The site on this OmpA-like domain-containing protein from Betaproteobacteria posed a mixed chemical problem. A loop carrying adjacent aspartates lay among leucines and basic side chains, so an antibody Fv had to cover nonpolar surface while compensating charges of both signs for the water they would lose.

Target sequence: MSLTIQFDFDSSKVSASSASQLDQLAKALKSDDLSPLSFRVEGHTDAKGSAEYNLNLSQARADAVKKHLQRLGVTASRLETEGMGDKDPANAADKFAAENRRVRIVTLNRP

Starting Fv: VH: QVQLVQSGAEVKKPGSSVKVSCKASGYTSDNYAMSWVRQAPGQGLEYLGYIADAFDVINYNEKFKGRVTITADKSTSTAYMELSSLRSEDTAVYYCARSKLLSPTPSAGDVWGQGTMVTVSS VL: DVVMTQSPLSLPVTLGQPASISCRSSQSLLNKDGYQILNWFQQRPGQSPRRLIYKASNRVSGVPDRFSGSGSGTDFTLKISRVEAEDVGVYYCMQSVQFPRTFGQGTKLEIK

Computed backbone of the complex, before any changes:
Amino acid sequence: MSLTIQFDFDSSKVSASSASQLDQLAKALKSDDLSPLSFRVEGHTDAKGSAEYNLNLSQARADAVKKHLQRLGVTASRLETEGMGDKDPANAADKFAAENRRVRIVTLNRP
Amino acid sequence: QVQLVQSGAEVKKPGSSVKVSCKASGYTSDNYAMSWVRQAPGQGLEYLGYIADAFDVINYNEKFKGRVTITADKSTSTAYMELSSLRSEDTAVYYCARSKLLSPTPSAGDVWGQGTMVTVSS
Amino acid sequence: DVVMTQSPLSLPVTLGQPASISCRSSQSLLNKDGYQILNWFQQRPGQSPRRLIYKASNRVSGVPDRFSGSGSGTDFTLKISRVEAEDVGVYYCMQSVQFPRTFGQGTKLEIK
Repeated sequence: MSLTIQFDFDSSKVSASSASQLDQLAKALKSDDLSPLSFRVEGHTDAKGSAEYNLNLSQARADAVKKHLQRLGVTASRLETEGMGDKDPANAADKFAAENRRVRIVTLNRP
Repeated sequence: QVQLVQSGAEVKKPGSSVKVSCKASGYTSDNYAMSWVRQAPGQGLEYLGYIADAFDVINYNEKFKGRVTITADKSTSTAYMELSSLRSEDTAVYYCARSKLLSPTPSAGDVWGQGTMVTVSS
Repeated sequence: DVVMTQSPLSLPVTLGQPASISCRSSQSLLNKDGYQILNWFQQRPGQSPRRLIYKASNRVSGVPDRFSGSGSGTDFTLKISRVEAEDVGVYYCMQSVQFPRTFGQGTKLEIK
């Protein structure tokens, strides 16, 4: 099960509620249990807009999350960003659903 | 406060398996890590592994060479540790320990189960 | 695996006097984020272990302030400023900088 951070339509801005989630996530990533691990920060969009625009927006979302985590003391080498555009929706039945506008935190199994 | 209640003591023959349960009561969350640690009589602590479902993580101490399996069942708030191909050296008290990962009030402390004595006699 | 070596293994102490327990690791416990991932646990007779100190020097909530941790790299110390009767038990250091997590052998604190 992967963690997700929700985003508003057409935005890569970390909201106040998302900032609270990221504060908790940063503490978890620095805990004994997770500190040896690295993570991929995947950006996602809904299907509205061009594929090229969505790729750029999804990357911007991933970068914003990484930047926030870095400010909280998670070193950059533990975090890889990737923008996925709209090609991997959370809600496959509704490609325009708000829940598709997200960043996923995916654990990497490698040191 | 969360309490961890483990299954009762077991006496096992060499070559068999044991599955110890660890049930969280009170506050429950899918935002924790469950660790398993053992202590042979009169000896120190030895780490077996942990599970952190929210992050899709299961890590094992490779010393046990695939004999240990750690699982969790969210619907019952219960974690399990199974140790197979038991040997007399596996006689120990087995503990589960839980730490919060995602919490508005972060805590570096753990909650430990009461321990489960597993005796492997030849 | 990271080897954790504690000294002394047996520590008789007079009530009210200070106690000091050393833990040395076979390699640095500094992680990528700049933290010393060294923990101290207490196990009272007949009880489950409990964590006292995390990240080398931070006390877990509810742990008396007579307990303090210090150190960096490979050398770490747990101190009790004034030993009380309830402090009897075995103390373990543990590293979590790399997998598997490893414990020291334990230091048995007794009142003499």

All structures and binding outcomes here were computed, and none was measured. Numbering runs sequentially along each chain. Binder residues are marked VH or VL, and unmarked residues belong to the target.

## Step 1: VL K32Q

VL K32, in CDR-L1, rested against target R78. Glutamine at this position was predicted to be unfavorable to binding. It kept the R78 contact, hydrogen-bonded to S77 and bonded through its backbone to T75, but these gains apparently did not replace a longer, positive side chain. The starting Fv remained the working design.

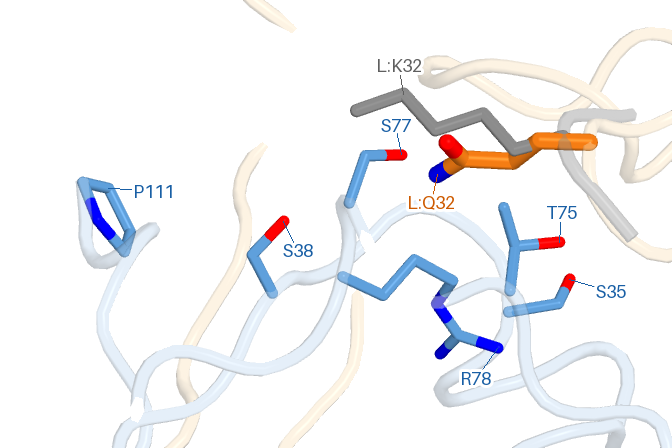
VL K32Q near target T75, S77 and R78, with the old side chain gray, the new one orange and target residues blue. Dashes in these pictures mark polar contacts in a single prediction; the text counts only contacts that most of the models share.

## Step 2: VH D30W

VH D30, in CDR-H1, had no lasting contact with the target. Predicted engagement by the tryptophan variant waned sharply. The indole reached target L3, while VH L102 lost its contact there. The added bulk or the lost charge may have been costly, but the contacts did not explain so large a drop.

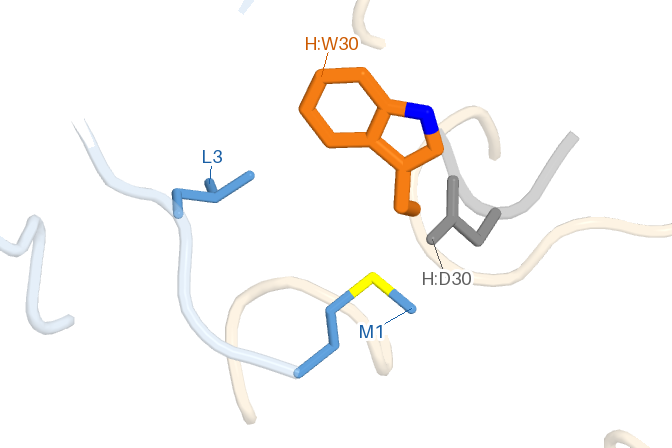
VH D30W beside target M1 and L3.

## Step 3: VH F55V

VH F55, in CDR-H2, nestled among target L3, L25, A28 and L34, and its backbone hydrogen-bonded to T107. The short version for valine: likely much worse binding. The variant could not be placed reliably on the target. A small, branched side chain probably left this hydrophobic patch underfilled.

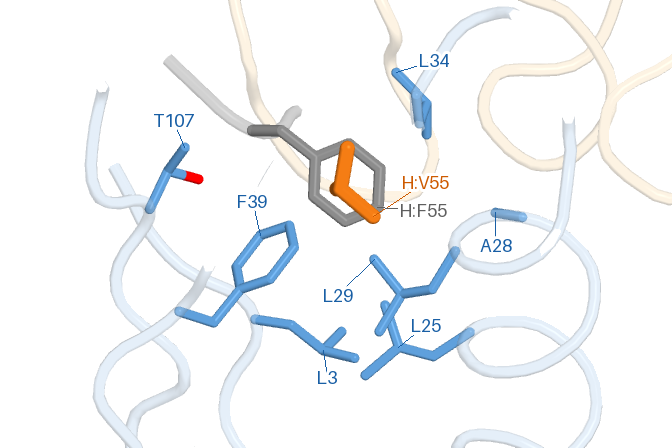
VH F55V among target L3, L25, A28 and L34.

## Step 4: VL R101N

VL R101, in CDR-L3, formed a salt bridge with target D33 and hydrogen-bonded to the D32 backbone. Against the asparagine variant, the working design was predicted to be by far the better binder. No dependable bound arrangement emerged. Short, neutral asparagine presumably could neither reach the acidic loop nor offset its charge.

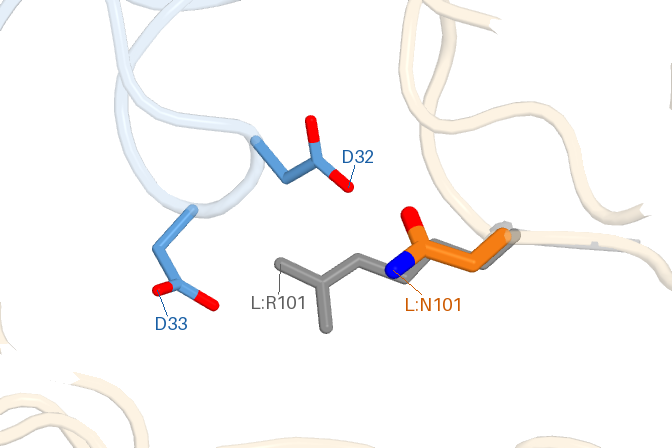
VL R101N, laid onto the earlier design's pose, with target D32 and D33.

## Step 5: VH Y50I

VH Y50, in CDR-H2, lay against target D33 and hydrogen-bonded to its backbone. Isoleucine, when placed in the working design, appeared unfavorable to modelled binding. It still touched D33 but lacked the hydrogen bond, and contacts elsewhere were lost, including that of VH V57 with T107. The tyrosine hydroxyl probably helped seat the loop.

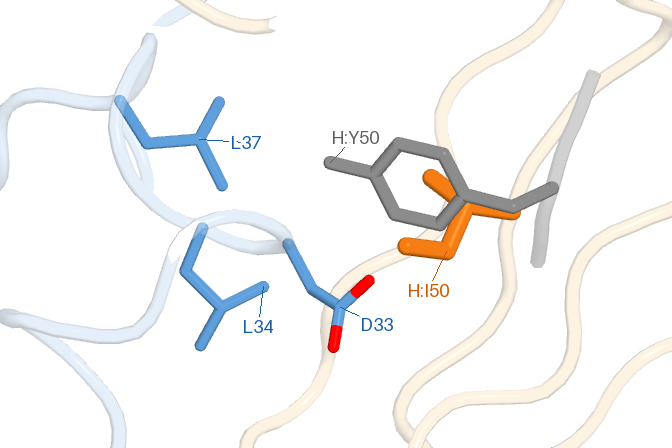
VH Y50I near target D33, L34 and L37.

## Step 6: VH F55Y

This mutation added a hydroxyl to the ring that met target L3, L25, A28 and L34. Computed engagement fell steeply. The Fv shifted, the ring traded L3 for M1, and VL D33 lost its bonds to R78 and the T75 backbone. Burying a hydroxyl among leucines was likely costly, so alongside valine this suggested a need for both size and nonpolarity.

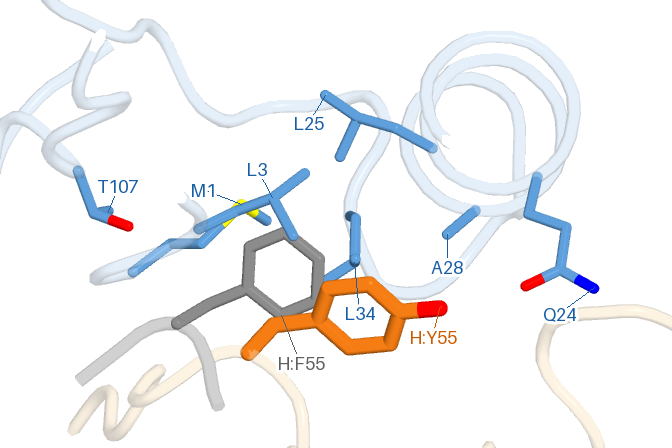
VH F55Y with target M1, L3, L25, A28 and L34.

## Step 7: VL I37Y

VL I37, in CDR-L1, only grazed target D32 and S35. In brief, tyrosine meant much weaker expected binding. The model settled on no trustworthy complex. A rigid ring may have been too bulky for the space beside the acidic loop.

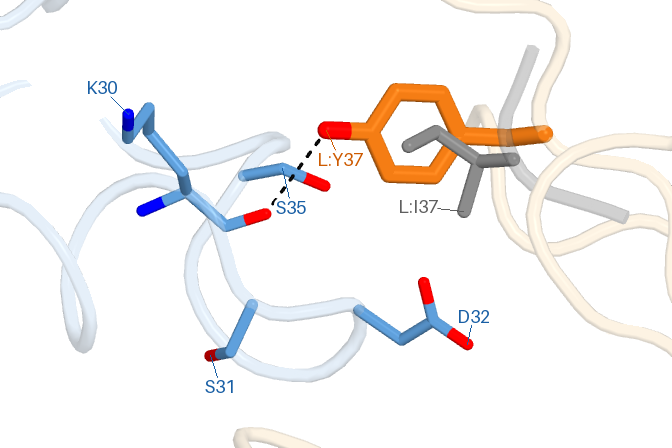
VL I37Y beside target K30, S31, D32 and S35.

## Step 8: VH P106Q

VH P106, in CDR-H3, brushed target K27. Set against the glutamine variant, the working design remained the better predicted binder. Glutamine found no steady partner, and VL S96 lost its hydrogen bond to D32. Proline restricts the backbone, so its value may have lain in shaping CDR-H3.

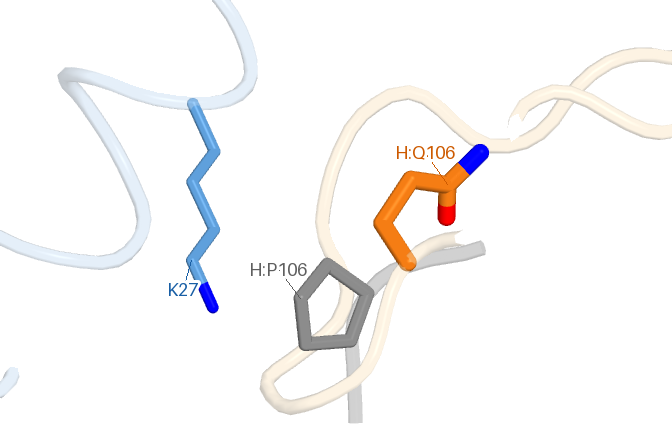
VH P106Q near target K27.

## Step 9: VH L102K

VH L102, in CDR-H3, leaned on target L3, Q24 and L25. Lysine there seemed strongly unfavorable to predicted binding. Its contacts could not be assigned with confidence. The likely penalty was that of pushing a charge against a largely nonpolar surface.

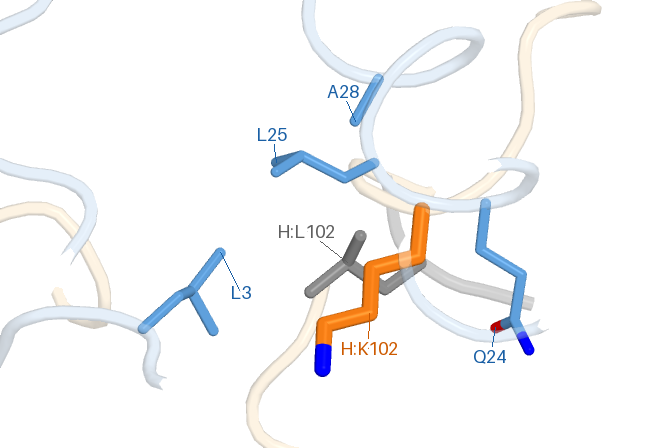
VH L102K, laid onto the earlier design's pose, with target L3, Q24, L25 and A28.

## Step 10: VL R101Y

Tyrosine replaced the arginine that paired with target D33 and bonded to the D32 backbone. Modelled engagement dropped markedly. As with asparagine, no reliable complex formed. Neither a small nor a large neutral residue had served, which pointed to the importance of the positive charge.

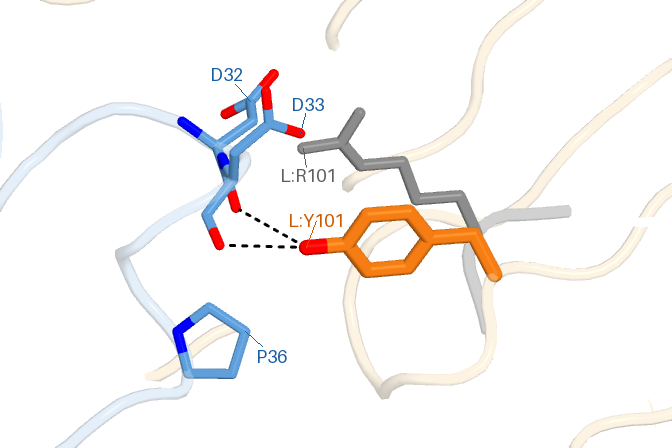
VL R101Y near target D32, D33 and P36.

## Step 11: VH L101W

VH L101, in CDR-H3, sat against target D33. The short verdict on tryptophan: likely far worse binding. The indole contacted K27 and S31 instead, perhaps because it could not fit where leucine had helped enclose the aspartate. The working design was still the starting Fv.

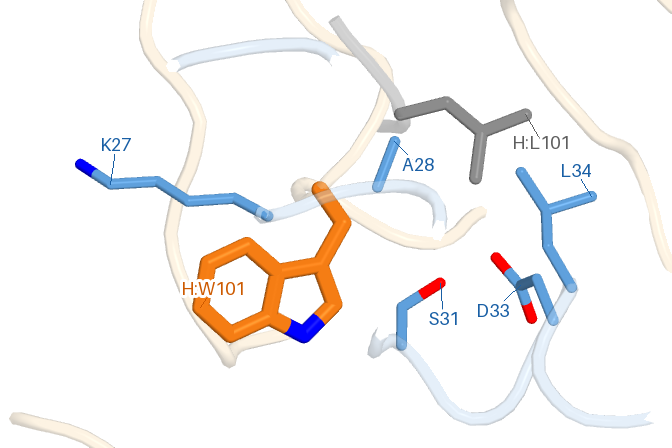
VH L101W with target K27, S31 and D33.

## Step 12: VL K32R

Arginine replaced the lysine lying along target R78. With this mutation, the working design was outperformed in predicted binding. The arginine hydrogen-bonded to S38 and the backbone of P36 and L37 while staying against R78. Its guanidinium group offers several hydrogen-bond donors, which probably outweighed repulsion from the nearby like charge. VL K32R was carried forward.

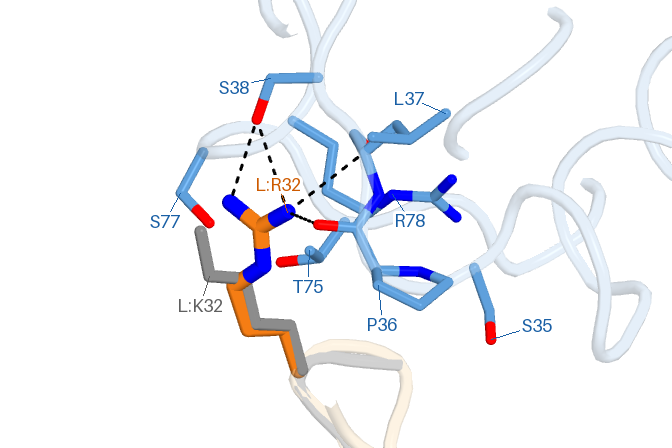
VL K32R with target P36, L37, S38 and R78.

## Step 13: VL R32I

Isoleucine replaced the new arginine, which touched target P36, L37, S38 and R78. In the working design, it was computed to be unfavorable to binding. It lay against T75 and R78 and made a backbone hydrogen bond to T75, but the bonds to P36, L37 and S38 vanished. Relieving the repulsion apparently did not repay that loss, and arginine stayed.

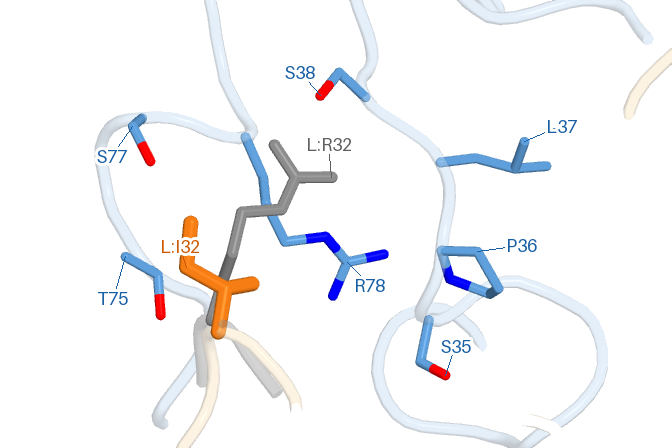
VL R32I with target P36, L37, S38, T75 and R78.

## Step 14: VL Y35F

VL Y35, in CDR-L1, pressed against target K30 and hydrogen-bonded to it. Predicted engagement by the phenylalanine variant persisted about unchanged. The ring contact survived without the hydrogen bond, suggesting that the hydroxyl added little, perhaps because water could serve K30 equally well. The working design kept tyrosine.

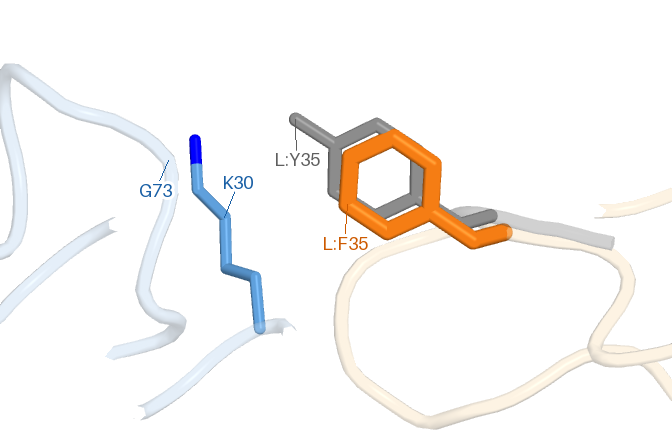
VL Y35F beside target K30 and G73.

## Step 15: VL I37M

Methionine replaced the isoleucine that skimmed target D32 and S35. The short version: likely better binding. Its light contacts extended to K30 and S31, although VL N39 lost its hydrogen bond to D32, and VH F55 and VH L102 both left L3. A flexible, unbranched chain may have followed the loop where tyrosine could not, but the contacts alone did not explain the gain. The mutation was kept.

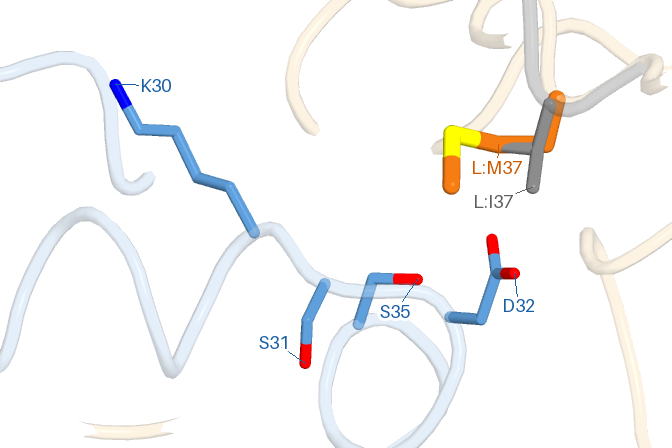
VL I37M beside target K30, S31, D32 and S35.

## The resulting design

The best design overall carried VL K32R and VL I37M. It was predicted to bind better than the starting Fv, with a confidently modelled interface.

Final Fv: VH: QVQLVQSGAEVKKPGSSVKVSCKASGYTSDNYAMSWVRQAPGQGLEYLGYIADAFDVINYNEKFKGRVTITADKSTSTAYMELSSLRSEDTAVYYCARSKLLSPTPSAGDVWGQGTMVTVSS VL: DVVMTQSPLSLPVTLGQPASISCRSSQSLLNRDGYQMLNWFQQRPGQSPRRLIYKASNRVSGVPDRFSGSGSGTDFTLKISRVEAEDVGVYYCMQSVQFPRTFGQGTKLEIK

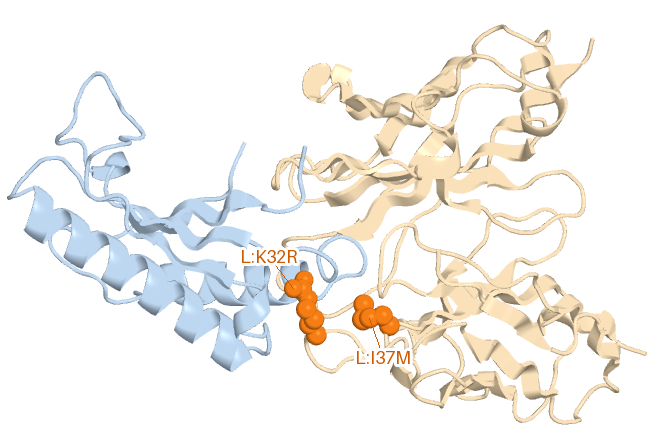
The whole final complex, with the target pale blue, the binder pale orange and the side chains changed by VL K32R and VL I37M as orange spheres.

## What this target wanted

The predictions favored positive and polar partners around the acidic loop. VL R101 paired with target D33, supported by the VH Y50 hydroxyl and the moderately sized VH L101. VL R51 and VL S96 met D32, though neither was varied. The leucine-rich surface favored a large, fully nonpolar ring at VH 55 and leucine over lysine at VH 102. In CDR-L1, the models preferred arginine at VL 32 to reach the backbone of P36 and L37, and flexible methionine at VL 37, while either tyrosine or phenylalanine served at VL 35.

The predictions argued against neutralizing VL 101 or VL 32, shrinking VH 55, bringing a hydroxyl or a charge onto the leucine patch, and giving up VH P106. They also disfavored large aromatics at VH 30, VH 101 and VL 37, even where the ring gained new contacts.